Client: The target is an Imm59 family immunity protein from Listeria: MKRIDELQNIIYVEKLPVNVYNDHDLQPFEVVLQKEEERYQVFSTNERAGLQGIIVNFHSEEEAFEDMIMKARLMKKNYY

The starting antibody Fv, numbered sequentially along each chain, is: VH: EVQLVESGGGLVQPGGSLRLSCAASGFTSSIDFLSWVRQAPGKGLEWVASIRRKRNRIDYADSVKGRFTISADTSKNTAYLQMNSLRAEDTAVYYCARLSESRNYLSLWGQGTLVTVSS VL: DIQMTQSPSSLSASVGDRVTITCRASQDIIFLLAWYQQKPGKAPKLLIYSADTLKSGVPSRFSGSGSGTDFTLTISSLQPEDFATYYCQQGVKSVKTFGQGTKVEIK

Co-folded model of the target and the binder:
Amino acid sequence: MKRIDELQNIIYVEKLPVNVYNDHDLQPFEVVLQKEEERYQVFSTNERAGLQGIIVNFHSEEEAFEDMIMKARLMKKNYY
Amino acid sequence: EVQLVESGGGLVQPGGSLRLSCAASGFTSSIDFLSWVRQAPGKGLEWVASIRRKRNRIDYADSVKGRFTISADTSKNTAYLQMNSLRAEDTAVYYCARLSESRNYLSLWGQGTLVTVSS
Amino acid sequence: DIQMTQSPSSLSASVGDRVTITCRASQDIIFLLAWYQQKPGKAPKLLIYSADTLKSGVPSRFSGSGSGTDFTLTISSLQPEDFATYYCQQGVKSVKTFGQGTKVEIK
Repeated sequence: MKRIDELQNIIYVEKLPVNVYNDHDLQPFEVVLQKEEERYQVFSTNERAGLQGIIVNFHSEEEAFEDMIMKARLMKKNYY
Repeated sequence: EVQLVESGGGLVQPGGSLRLSCAASGFTSSIDFLSWVRQAPGKGLEWVASIRRKRNRIDYADSVKGRFTISADTSKNTAYLQMNSLRAEDTAVYYCARLSESRNYLSLWGQGTLVTVSS
Repeated sequence: DIQMTQSPSSLSASVGDRVTITCRASQDIIFLLAWYQQKPGKAPKLLIYSADTLKSGVPSRFSGSGSGTDFTLTISSLQPEDFATYYCQQGVKSVKTFGQGTKVEIK
């Protein structure tokens, strides 16, 4: 099983508040992962589905998923 | 290298039906992420419908919901817009456009096909 | 729905002029904004995505800026082939909305 498959399973099992590759409209209090050309971007949304904090860039899909999961666990703990 | 070619436009009476096709050519499955956008004569751009086939997601503008159906046939690399219960306000040039995989941008547009709804 | 308001609706300019077009969103769209160019009788073409990123092959005289609700398209030195209508489009929602367009005409 590839590492990405393991990370996707974590998201599913823990019911993490994420939005991966624009699979739905942005909603409040989510961690968003998007790909633009050669980089993966991770950011969080605030109560109005606008930007909360900064946008972090990664060259590795795996590293972006790891960062998204870490942030999504914190998001879930703090707001859910 | 990828091209989108719309077809199926024409003159139709109010209440009629028409099916538009968007044929993609190239090496990629360019219809996995696709939108229809229309432009009434002398007017701006209006999004109509999008399909994200790999995400099992279809979205429609409120103005066409229940009347229009977007679909795709990957074996023919072709997307379709079935338009039913057509109204005069549906008169427009209809473009198909490639929807970016992770973003909602329209990276490649076809030439458009004219639909005229008139008595 | 997110409404996109462009300003101005039209402008007249000479070759070589610096042209600025603005786009305002009715709510925060982060940086998820695209600019399109459309010449009469032709399909639109994507110029800029993600607010400031030029699509491959777009001349460097085009630039985009902004975030949140206020965005700008700039043409640093207008060329004859740039007389067209320009549209902004928000990419944050599945219901895609365009600005009303800005027509750039020869003076």

Consultant: All the structures and changes in binding I describe are computed, and none is measured.

Client: What does L:S94A do in the first trial?

Consultant: L:S94, in CDR-L3, hydrogen-bonds to the target's D25 through both backbone and side chain. With alanine there, predicted affinity falls, and the model cannot place the antibody reliably. The hydroxyl may help hold D25 in this starting design, which remains the current lead.

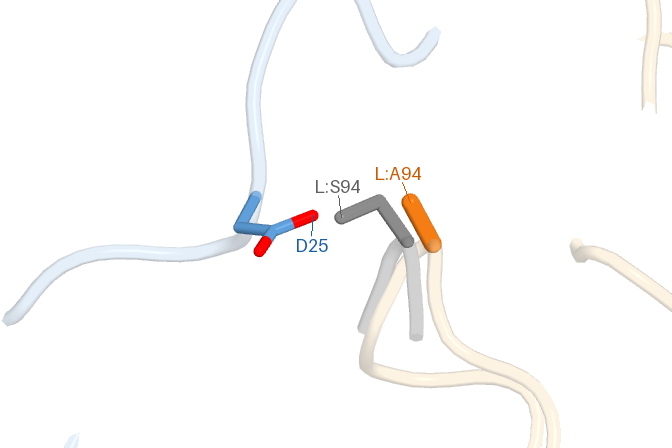
L:S94A is shown beside target D25, with the old side chain gray, the new one orange and target residues blue. Dashes in these pictures mark polar contacts in a single prediction; the description keeps to bonds found in a majority of the models.

Client: What about H:S102Q with L:S50K?

Consultant: H:S102 in CDR-H3 rests against target Y21, and L:S50 in CDR-L2 hydrogen-bonds to E36. The pair ranks lower and yields no dependable pose. Lysine might seem a natural partner for E36, but both replacements are longer than serine, and either could crowd the site.

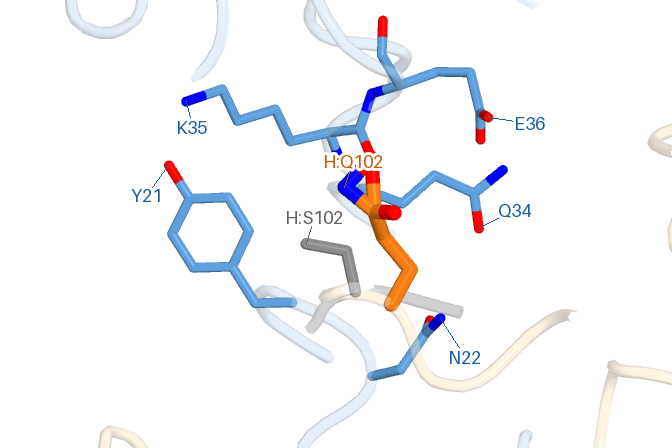
H:S102Q is shown with target Y21, N22, Q34, K35 and E36.

Client: How does L:Y49R fare?

Consultant: This framework tyrosine lies against target E36 and hydrogen-bonds to E37. The variant is predicted to bind more tightly and becomes the current lead. Arginine forms salt bridges with both glutamates, a plausible source of the gain. The heavy chain adjusts too: H:R52 bonds to the backbone of Y21 and N22, and H:S102 to that of K35, while H:R103 loses its bonds to Q34 and Q41.

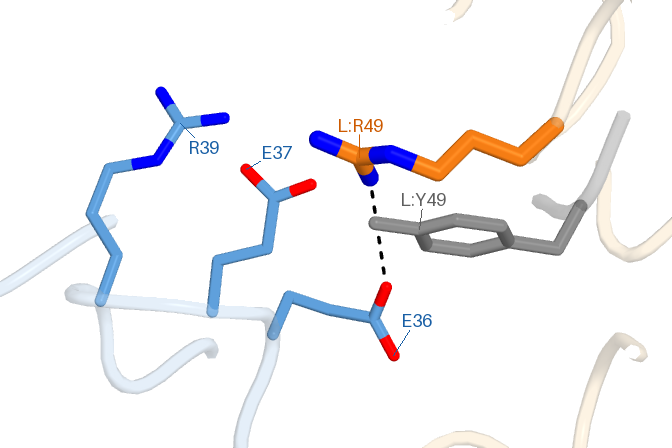
L:Y49R is shown with target E36, E37 and R39.

Client: And H:S102G together with L:S94T?

Consultant: H:S102 now touches target Q34, pairs backbone to backbone with K35 and hydrogen-bonds to E36. L:S94 holds D25 through its backbone. Predicted affinity falls sharply, and the pose becomes uncertain. Glycine removes a hydroxyl and may loosen CDR-H3, while threonine adds a branch near D25; either could be responsible.

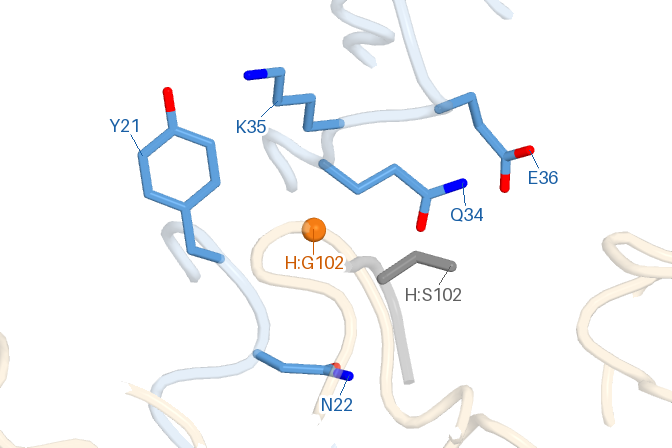
H:S102G is shown with target Y21, N22, Q34, K35 and E36.

Client: What happens with H:S100T, H:N104R and L:K55Q?

Consultant: H:N104 in CDR-H3 hydrogen-bonds to target Q34, while H:S100 and L:K55, in CDR-L2, have no lasting contact. Together the mutations are predicted to stabilize the complex, so all three enter the current lead. H:R104 keeps the Q34 bond, H:T100 grazes E36 and L:Q55 grazes E37. H:E101 and L:R49 settle against E37, though some packing on Y21, N22 and Q34 is lost. A closer fit around E37 may explain the gain, but no single mutation can be credited.

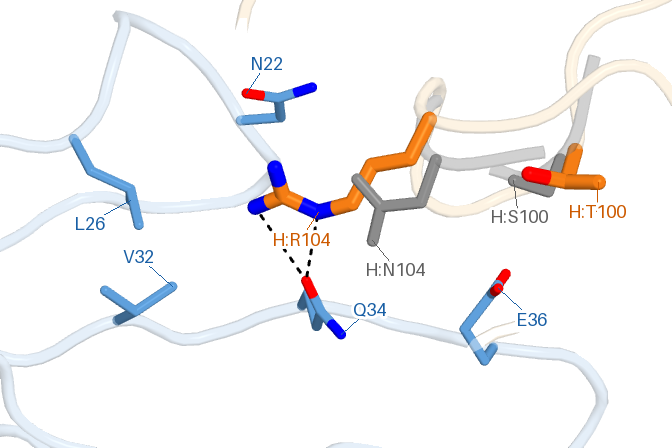
H:N104R and H:S100T are shown with target N22, L26, V32, Q34 and E36.

Client: Where do H:E101R, H:S102F and L:L32I lead?

Consultant: H:E101 forms a salt bridge with target K35 and bonds to the backbone of E37. H:S102 hydrogen-bonds to N22, K35 and E36, and L:L32 in CDR-L1 only brushes L26 and Q34. This variant is far less likely to bind, by the model, which finds no convincing arrangement. Arginine would face a like charge at K35, and phenylalanine probably overfills the serine's space.

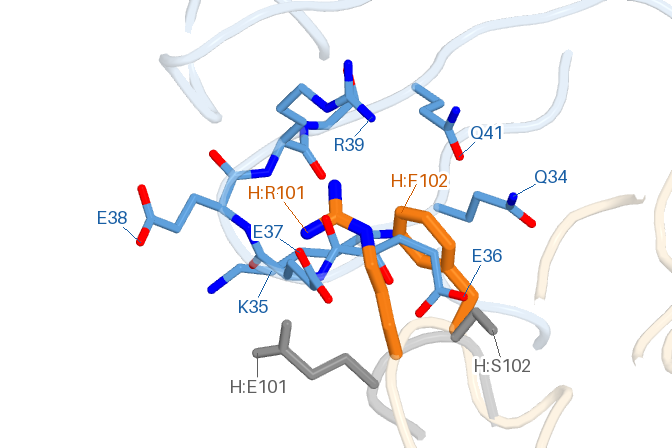
H:S102F and H:E101R, laid onto the earlier design's pose, are shown with target Q34, K35, E36 and E37.

Client: What of H:R55S with L:I30F?

Consultant: H:R55 in CDR-H2 skims target V20, Y21 and D23. L:I30 in CDR-L1 sits against F43, G50 and L51. The pair ranks much lower. The serine makes no regular contact, whereas phenylalanine keeps the isoleucine's partners and adds T45 and A49, and L:D28 gains a salt bridge to R48. Those contacts do not explain the drop, though the ring may fit awkwardly.

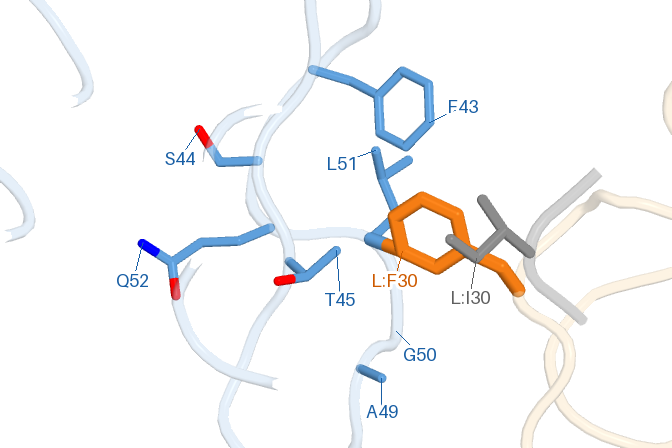
L:I30F is shown with target F43, T45, A49, G50 and L51.

Client: How about H:R52Y and L:L32V?

Consultant: H:R52 in CDR-H2 hydrogen-bonds to the backbone of target Y21 and N22, and L:L32 lightly touches L26 and Q34. Binding is predicted to be much weaker, with no trustworthy pose. Tyrosine probably cannot reproduce arginine's bonds to backbone carbonyls, although the smaller valine may contribute too.

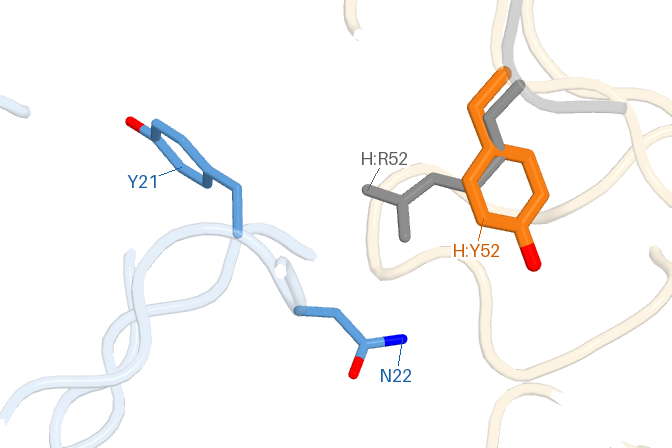
H:R52Y is shown with target Y21 and N22.

Client: What do H:Y105K and L:S94V do?

Consultant: H:Y105 in CDR-H3 makes glancing contact with target E36, and L:S94 has its backbone bond to D25. They are predicted to destabilize the complex severely, leaving its geometry unresolved. The tyrosine may support the loop's shape, or valine's branch may sit poorly near D25.

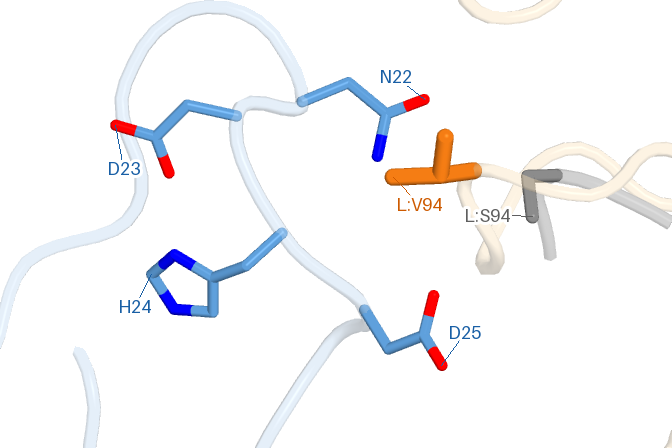
L:S94V is shown with target N22, D23, H24 and D25.

Client: And H:R53L alone?

Consultant: This CDR-H2 arginine has no persistent contact with the target. Predicted affinity is essentially unchanged, and the current lead stays. Leucine makes no lasting contact either, which suggests the position lies outside the interface.

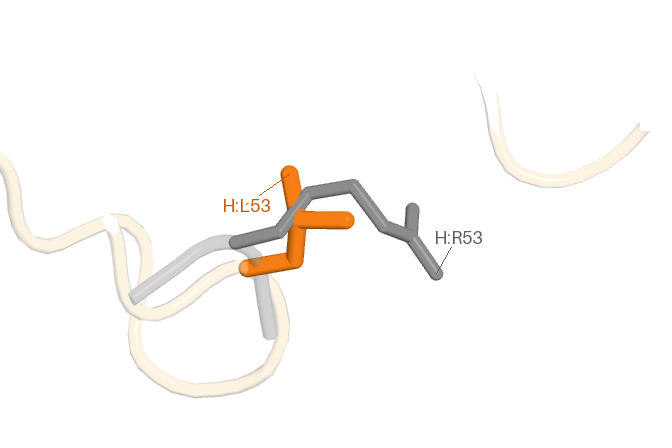
H:R53L is shown, with no target residue near enough to draw.

Client: What comes of L:L32Y with L:V92P?

Consultant: L:L32 is at the fringe of target L26 and Q34, while L:V92 in CDR-L3 leans on L26. The variant ranks far lower and cannot be positioned with confidence. Proline could distort the loop that meets D25 and L26, and tyrosine may be a poor fit in leucine's place.

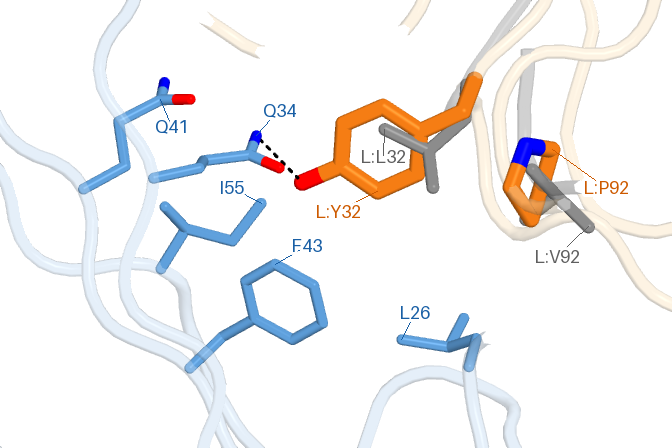
L:L32Y and L:V92P are shown with target L26, Q34, Q41, F43 and I55.

Client: What about L:R49Y, restoring the tyrosine, with L:K93N?

Consultant: L:R49 has salt bridges to target E36 and E37, and L:K93 in CDR-L3 lies against D25. Predicted affinity rises, making this the current lead. Tyrosine contacts both glutamates without the salt bridges. Asparagine stays against D25 and adds a hydrogen bond to the L26 backbone, while H:T100 and H:E101 gain bonds to E36. These may outweigh the lost charge pairing. Since arginine ranks higher when changed alone, this does not establish tyrosine as the better residue.

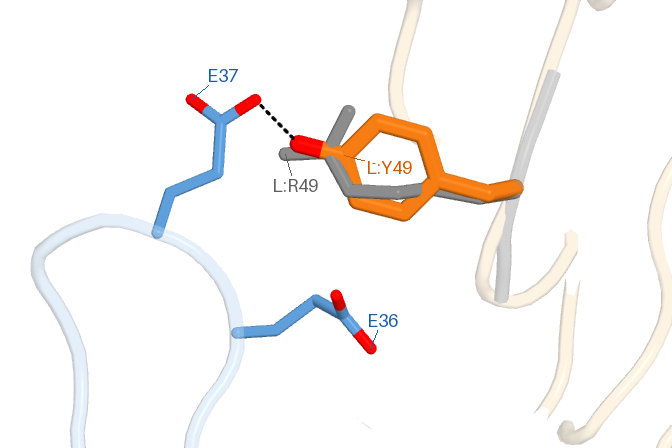
L:R49Y is shown with target E36 and E37.

Client: How do L:D28S and L:S94L compare?

Consultant: L:D28 in CDR-L1 rests on target G50, and L:S94 still bonds to D25 through its backbone. The pair ranks about level with the current lead and is not carried forward. Leucine preserves that bond and reaches N22 and H24, while L:S28 only skims R48, A49 and G50. Gains elsewhere at N22 and L26 may be offset by CDR-H3 hydrogen bonds lost at E36 and N22. Serine is therefore not indispensable at L:94 in this setting.

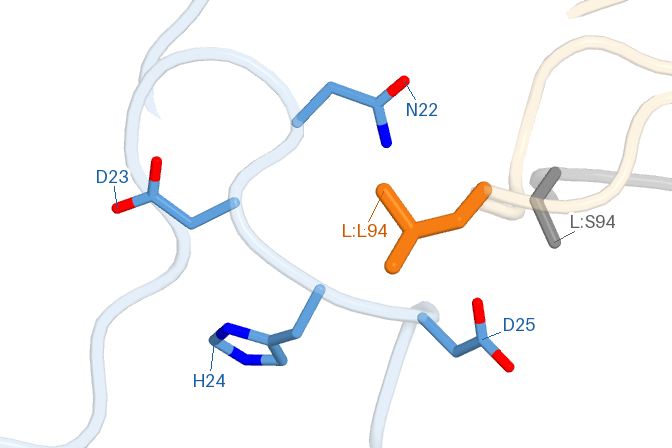
L:S94L is shown with target N22, D23, H24 and D25.

Client: What is the effect of H:R55I and L:F31K?

Consultant: H:R55 now bonds to the backbone of target Y21 and forms a salt bridge with D23. L:F31 in CDR-L1 lies against F43 and I55. The variant is more likely to bind, by the model, and takes over as the current lead. Isoleucine has no stable contact, lysine retains only I55, and backbone bonds from H:E101 and H:S102 to E36 disappear. Such losses do not account for the gain, whose cause remains unclear.

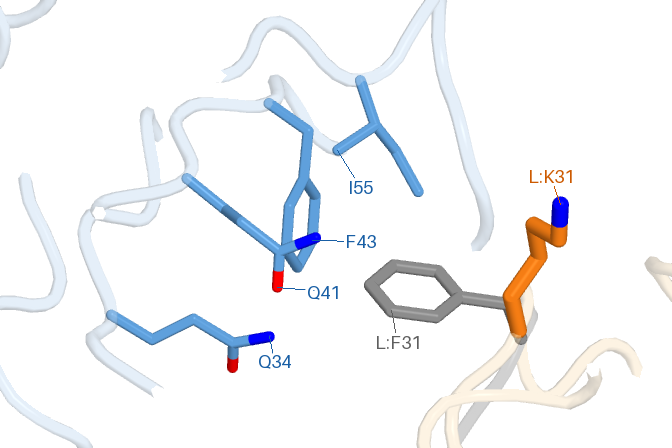
L:F31K is shown with target Q34, Q41, F43 and I55.

Client: And H:S102K with L:I30F?

Consultant: H:S102 hydrogen-bonds to target N22, K35 and E36, and L:I30 nestles against F43, G50 and L51. Predicted affinity falls steeply, and no reliable pose emerges. Both positions probably have limited room, but each has fared badly in other combinations, so the blame cannot be divided.

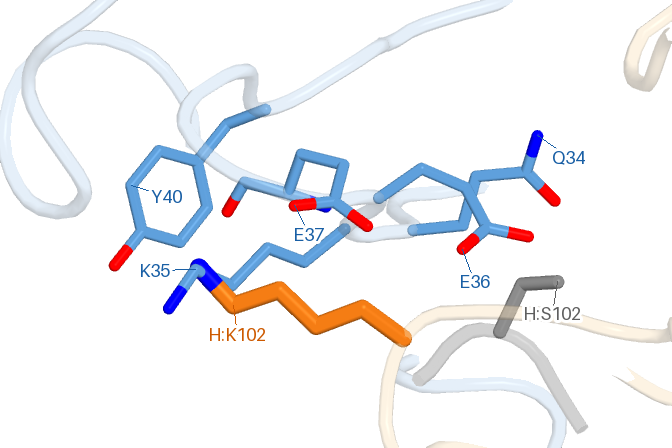
H:S102K, laid onto the earlier design's pose, is shown with target Q34, K35, E36 and E37.

Client: What about H:S102N with H:R104W?

Consultant: H:S102 has those same bonds, and H:R104 hydrogen-bonds to target Q34. The pair is predicted to bind far more weakly, with the antibody's placement in doubt. Even asparagine may disturb the serine's close fit, and bulky tryptophan may be unable to keep the Q34 bond.

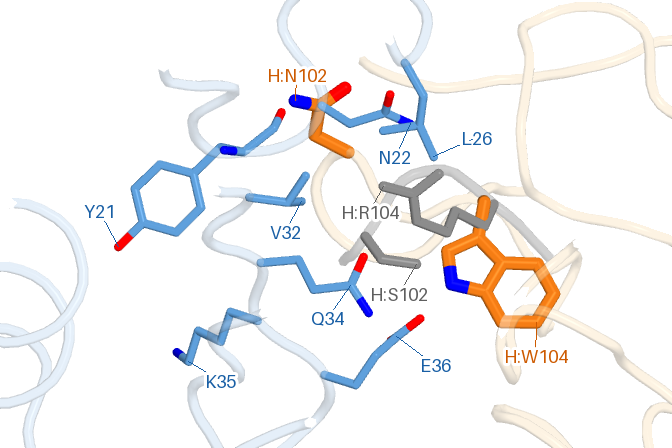
H:S102N and H:R104W, laid onto the earlier design's pose, are shown with target N22, Q34, K35 and E36.

Client: How do L:K31E and L:T53D turn out?

Consultant: L:K31 touches target I55, and L:T53 in CDR-L2 hydrogen-bonds to R39. This variant ranks much lower. Glutamate still touches I55 and aspartate forms a salt bridge with R39, while H:R52 loses its bond to Y21. Added negative charge facing an already acidic target may cost more than the salt bridge returns.

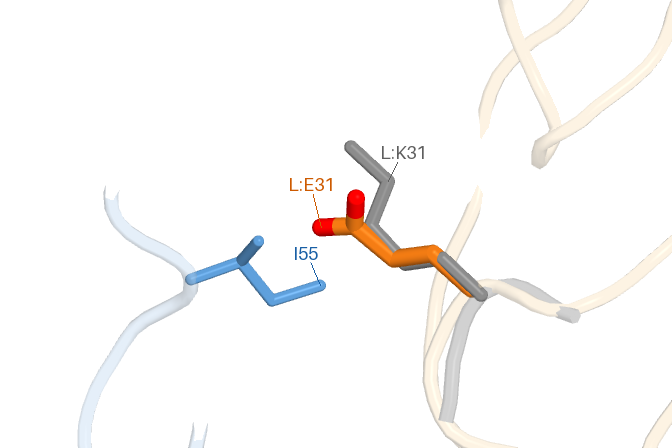
L:K31E is shown beside target I55.

Client: Which design is best overall?

Consultant: The one from trial 14, which ranks far higher than the start and has a confidently predicted interface. It carries H:R55I, H:S100T, H:N104R, L:F31K, L:K55Q and L:K93N, with L:Y49 restored.

Its sequence is: VH: EVQLVESGGGLVQPGGSLRLSCAASGFTSSIDFLSWVRQAPGKGLEWVASIRRKINRIDYADSVKGRFTISADTSKNTAYLQMNSLRAEDTAVYYCARLTESRRYLSLWGQGTLVTVSS VL: DIQMTQSPSSLSASVGDRVTITCRASQDIIKLLAWYQQKPGKAPKLLIYSADTLQSGVPSRFSGSGSGTDFTLTISSLQPEDFATYYCQQGVNSVKTFGQGTKVEIK

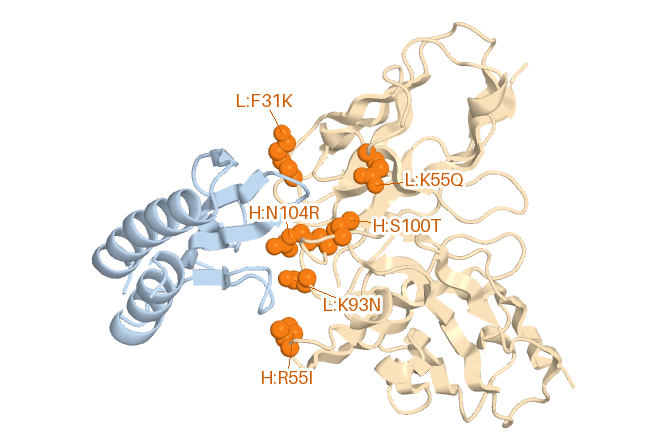
The final complex shows the target in pale blue, the binder in pale orange and the side chains that differ from the start as orange spheres.

Client: So what does this target want from a binder?

Consultant: The predictions favor a close polar fit from CDR-H3 along target Q34 to E37: H:T100 and a small H:S102 bonding to E36, an acidic H:E101 opposite K35, and a hydrogen-bonding side chain at H:104 for Q34. H:Y105 and L:Y49 flank E36, though arginine also suits L:49.

Along target Y21 to L26, they favor H:R52 for the backbone, H:R57 for D25's charge, and CDR-L3 offering nonpolar L:V92 to L26, polar L:N93 to its backbone and the L:94 backbone to D25. The F43, G50 and L51 patch appears to suit aliphatic L:I30, with L:K31 beside I55 and neutral L:T53 at R39.

They disfavor replacing H:S102 or L:L32, a ring at L:30, and acids at L:31 and L:53, although all those mutations come in combinations. Extra contacts or a new salt bridge do not by themselves ensure higher predicted affinity.